Scientist: The target is an autophagy-related protein from Araneidae: MDFKRETSESRRREISKLLRKKTPDSVPVIITRMSSEKVLPRLESSNYLFRNDHQVMHLMVYLRSKLNIKPERCIFLVTKGNILCPSSYICELYEKYRHEDDILHISYGSENVFG

The starting nanobody, numbered sequentially along its chain, is: EVQLLESGGGLVQAGDSLRLSCAASGRTSSLRTAGWFRQAPGKEREFVAAINTRSGSTYYADSVKGRFTISRDNAKNTVYLQMNSLKPEDTAIYYCAAVQFVIVVNIGDENFYIYWGQGTQVTVSS

Colleague: All the complexes are modelled, so structures and binding outcomes alike are predictions rather than measurements.

Scientist: What does F101->L + F112->I do in the binder's CDR3?

Colleague: It is predicted to weaken binding greatly. In the parent, F101 nestles among target F3, I15, L19, P28, N47, Y48 and L49, while F112 rests against target S26, L49, F50 and R51. With both rings replaced, the binder cannot be placed reliably, and either mutation could be responsible.

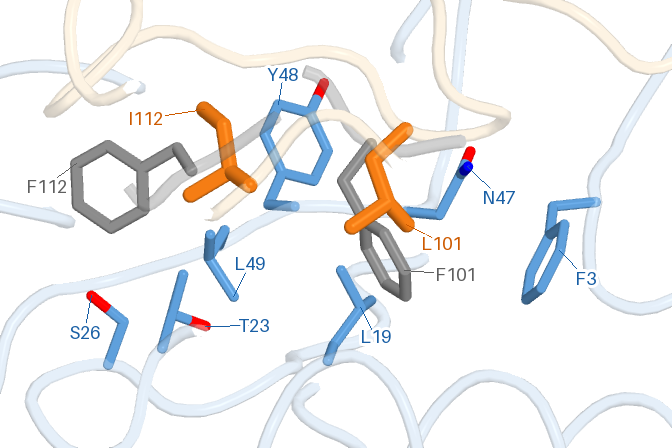
F101->L + F112->I near target F3, S26 and L49, with old side chains gray, new ones orange and target residues blue. Throughout, dashed lines are the polar contacts of just the one model drawn; some don't hold up in repeat predictions, and the text doesn't count them.

Scientist: And F101->G alone?

Colleague: That is predicted to be very damaging, leaving no dependable binding arrangement. Glycine has no side chain, so it probably leaves the target's hydrophobic pocket empty and loosens the binder's loop.

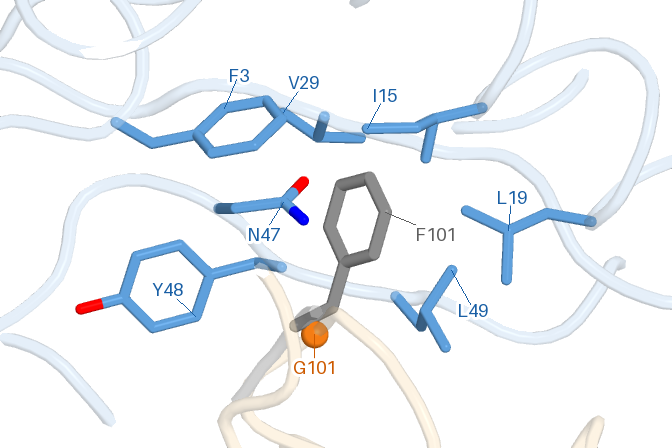
F101->G among target F3, I15, L19 and L49.

Scientist: What about R54->K + Y59->F in CDR2?

Colleague: The predicted effect is neutral, so the parent stays. Lysine keeps arginine's hydrogen bond to the backbone of target M1, though not its packing there. Binder Y59 only grazes target K66, so presumably little is lost when phenylalanine makes no lasting contact.

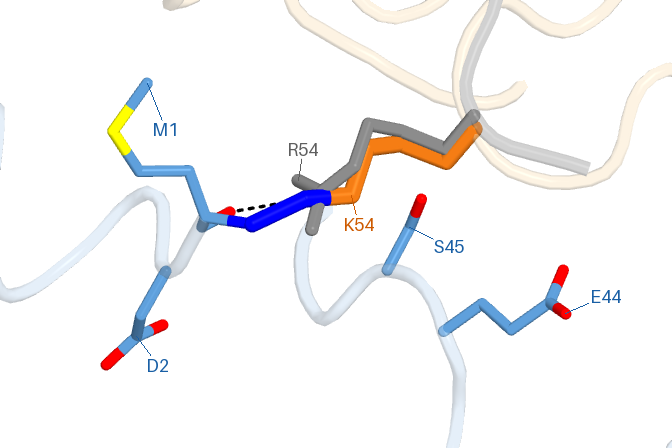
R54->K beside target M1 and D2.

Scientist: How does F101->I fare?

Colleague: It is predicted to destabilize the complex severely, and no trustworthy placement emerges. Isoleucine is hydrophobic but branched and smaller than phenylalanine, suggesting that the pocket needs shape as well as greasiness.

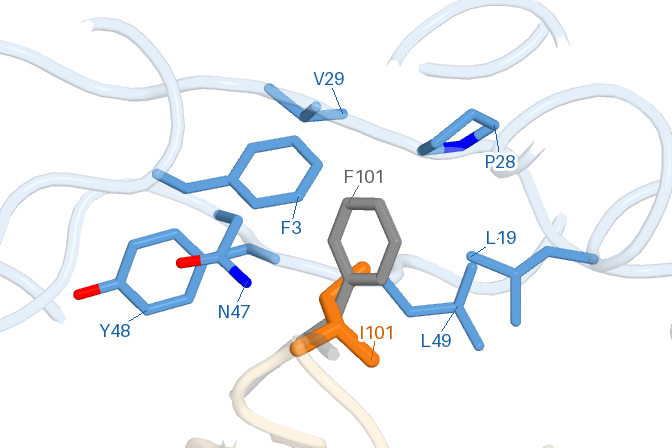
F101->I among target F3, L19, P28 and L49.

Scientist: What happens next door with Q100->Y?

Colleague: Predicted binding is essentially unchanged, and the mutation is not kept. Tyrosine preserves the packing against target I15 and the backbone hydrogen bond to N47. It also lies against and hydrogen-bonds to target R11, but binder F101 loses touch with target F3, which may offset that gain.

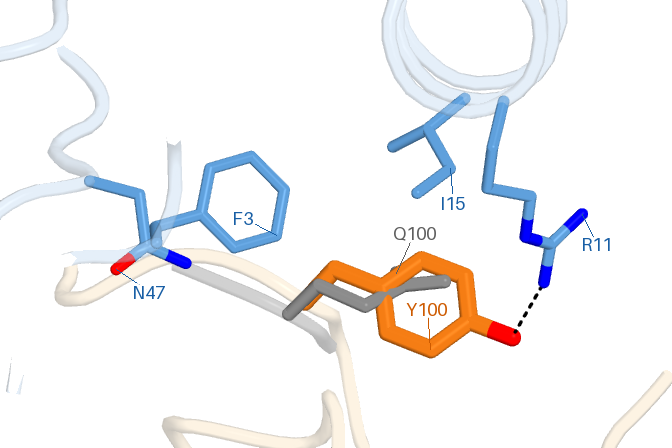
Q100->Y near target R11, I15 and N47.

Scientist: And R27->M + R54->Y?

Colleague: The pair is predicted to be tolerated without benefit, so the parent stands. In CDR1, methionine replaces a positive charge near target R11 with a packing contact. Tyrosine still touches target M1 but gives up the hydrogen bond to its backbone. These changes may cancel, or each may matter little.

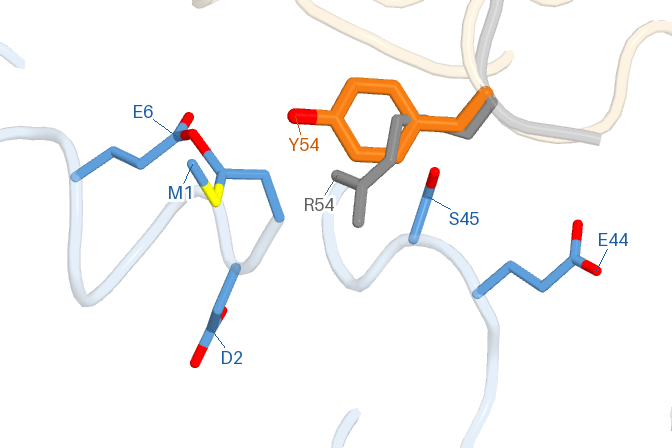
R54->Y beside target M1, D2 and E6.

Scientist: What does V102->I + F112->N give?

Colleague: It is predicted to strengthen binding and becomes the parent. Isoleucine keeps the strand-like backbone hydrogen bonds to target N47 and L49, stays against Y48 and now reaches S45. Asparagine trades the ring's broad packing for a hydrogen bond to target S26, while still touching L49. Neither earns the credit alone, but the ring at binder position 112 appears dispensable.

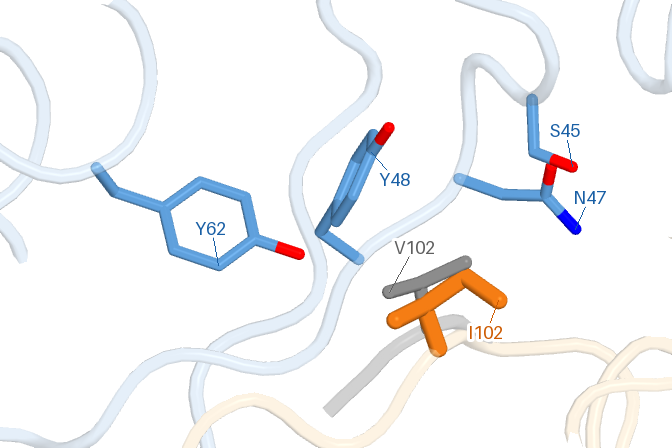
V102->I near target S45, N47 and Y48.

Scientist: On that parent, what about F101->H?

Colleague: The predicted effect is strongly negative, with no reliable complex to inspect. Histidine offers a ring, but a smaller, polar one, probably ill suited to target I15, L19 and L49.

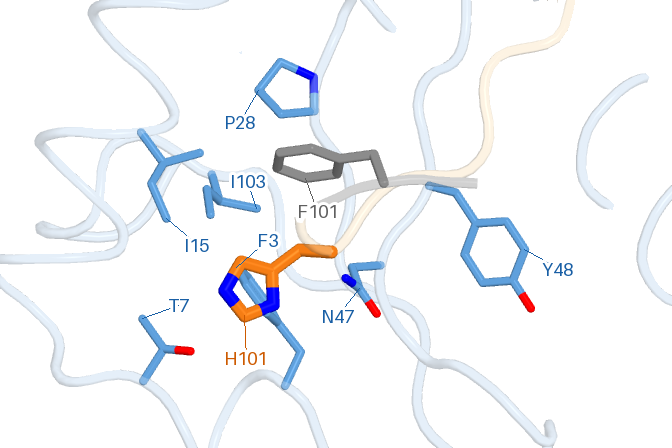
F101->H overlaid on the parent's pose, near target F3, I15, P28 and Y48.

Scientist: How about R32->Y + N106->D?

Colleague: This design is predicted to stabilize the complex, and both mutations carry forward. In CDR1, arginine's salt bridge to target E6 gives way to a tyrosine that hydrogen-bonds to the backbone of target M1 and F3 and lies against F3, S45 and N47. In CDR3, aspartate turns a glancing contact with target R51 into a salt bridge. Either or both could supply the gain.

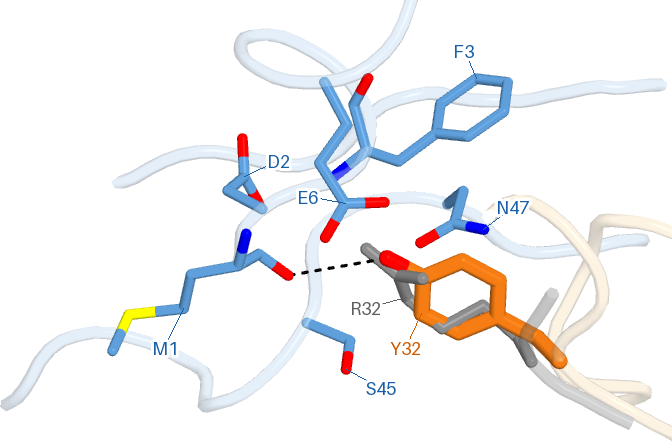
R32->Y among target M1, F3, E6, S45 and N47.

Scientist: And I103->W + Y113->T in the binder's CDR3?

Colleague: Binding is predicted to weaken sharply. In the parent, these residues only brush target L49 and T23, respectively, and the new design has no convincing placement, so contacts do not explain the loss. The mutations might disturb the loop's own shape.

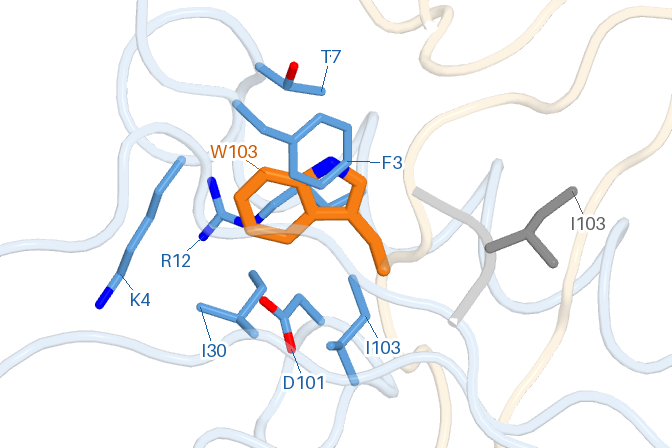
Binder I103->W overlaid on the parent's pose, near target F3, K4, T7 and R12.

Scientist: What comes of Y32->R + V104->F?

Colleague: It is predicted to be damaging. Arginine regains the salt bridge to target E6 but forfeits tyrosine's contacts. Binder V104 sits against target Y48, F50 and Y62; phenylalanine keeps its backbone bond to target L49 but leaves Y48 for H54 and H58. Their separate effects are unresolved.

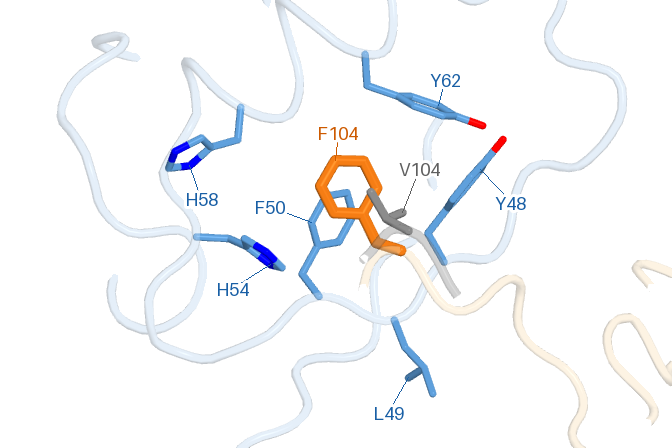
V104->F among target Y48, F50, H54, H58 and Y62.

Scientist: And V104->M by itself?

Colleague: That is predicted to destabilize the complex. Methionine retains the backbone bond and touches target Y48, L49 and Y62, but loses F50. Compact valine probably fits this aromatic patch better than a long, flexible chain.

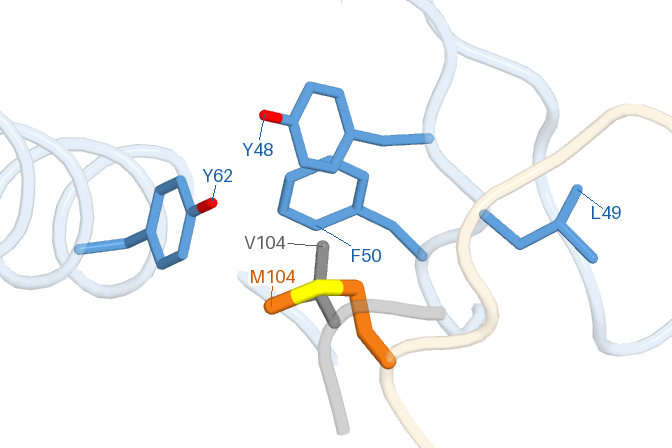
V104->M among target Y48, L49, F50 and Y62.

Scientist: What about N112->S + Y115->N?

Colleague: The predicted effect is negative. Binder N112 only skims the target in this parent, as does serine, whereas replacing Y115 removes packing against target L18. That loss is a plausible cause, though it is not isolated, and binder E1 also loses its salt bridge to target R11.

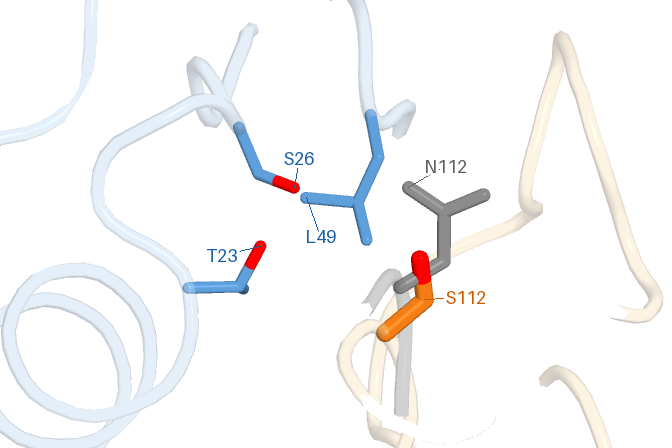
N112->S near target T23, S26 and L49.

Scientist: How does F101->M do?

Colleague: It is predicted to weaken binding greatly. Methionine occupies the pocket and touches target L19, but loses F3 and I15. Binder V104 also loses its backbone bond to target L49, hinting that phenylalanine helps seat the adjoining strand.

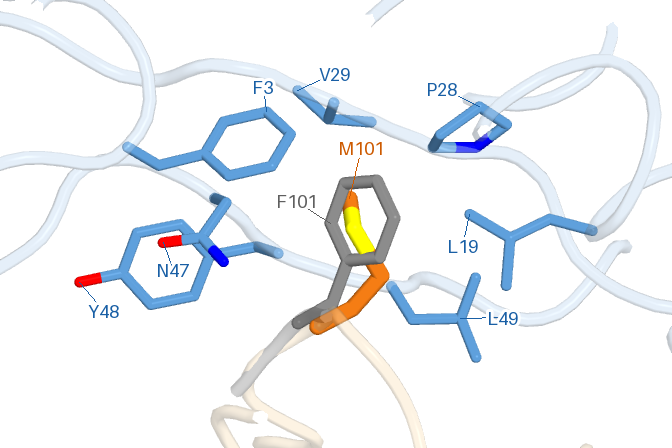
F101->M among target F3, L19, P28 and L49.

Scientist: And V105->T?

Colleague: It is predicted to be advantageous and joins the parent. Threonine resembles valine in shape and stays against target H54, while its hydroxyl adds a hydrogen bond to that histidine, the likely reason for the gain. Elsewhere, binder S30 picks up a hydrogen bond to target E6.

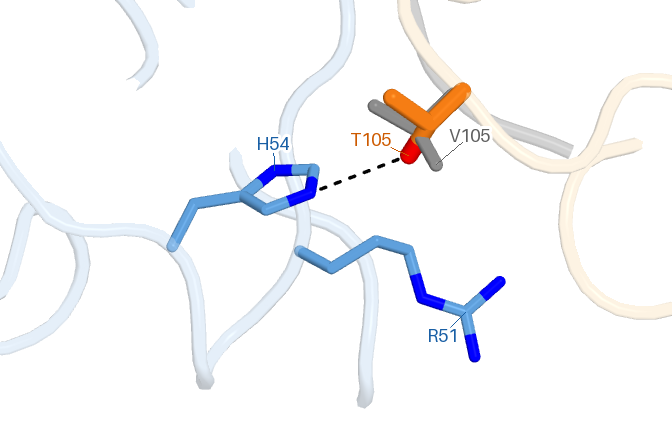
V105->T beside target R51 and H54.

Scientist: What does I102->Y + I103->N do?

Colleague: It is predicted to destabilize the complex severely, and the binder shifts. Tyrosine moves into the pocket that held binder F101. Asparagine, replacing a residue with little contact, takes over position 102's backbone bonds to target N47 and L49. The strand seems to slip by a residue, perhaps because the new ring competes for the pocket.

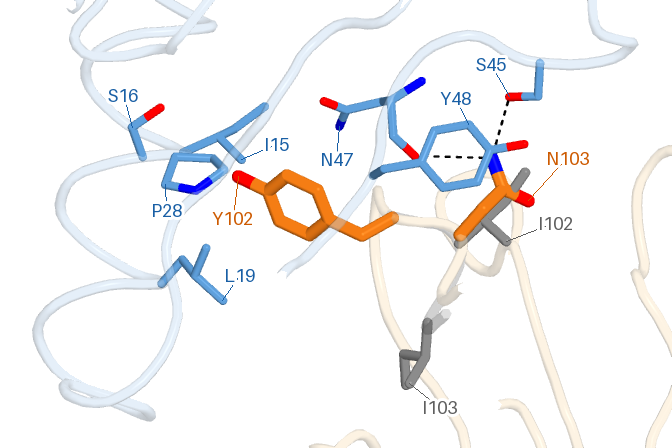
I102->Y + I103->N near target L19, P28, S45, N47 and Y48.

Scientist: Which design is best overall?

Colleague: The one carrying R32->Y + V102->I + V105->T + N106->D + F112->N, predicted to bind far more strongly than the start: EVQLLESGGGLVQAGDSLRLSCAASGRTSSLYTAGWFRQAPGKEREFVAAINTRSGSTYYADSVKGRFTISRDNAKNTVYLQMNSLKPEDTAIYYCAAVQFIIVTDIGDENNYIYWGQGTQVTVSS

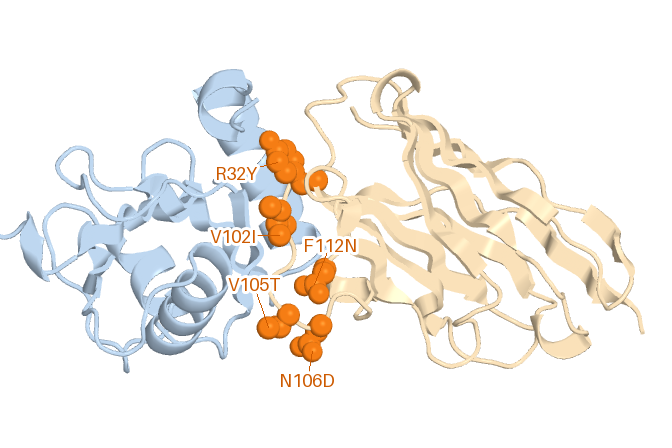
The whole final complex, with the target pale blue, the binder pale orange and side chains that differ from the start as orange spheres.

Scientist: So what does this target want from a binder?

Colleague: The predictions favor a CDR3 strand paired with the backbone of target N47 and L49. On the binder, that means phenylalanine at 101 for the hydrophobic pocket, a branched aliphatic residue at 102, compact valine at 104, and threonine at 105 to bond with target H54.

Around that core, they favor tyrosine at 32 together with aspartate at 106, although in the final complex it is binder D109 that bridges to target R51. Binder I114 and Y115 provide hydrophobic cover for target L18, while binder positions 27, 54, 59, 100 and 112 accept some change.

They argue against replacing F101 with smaller, flexible or polar residues, lengthening 104, or combining mutations that put bulky rings at 102 or 103.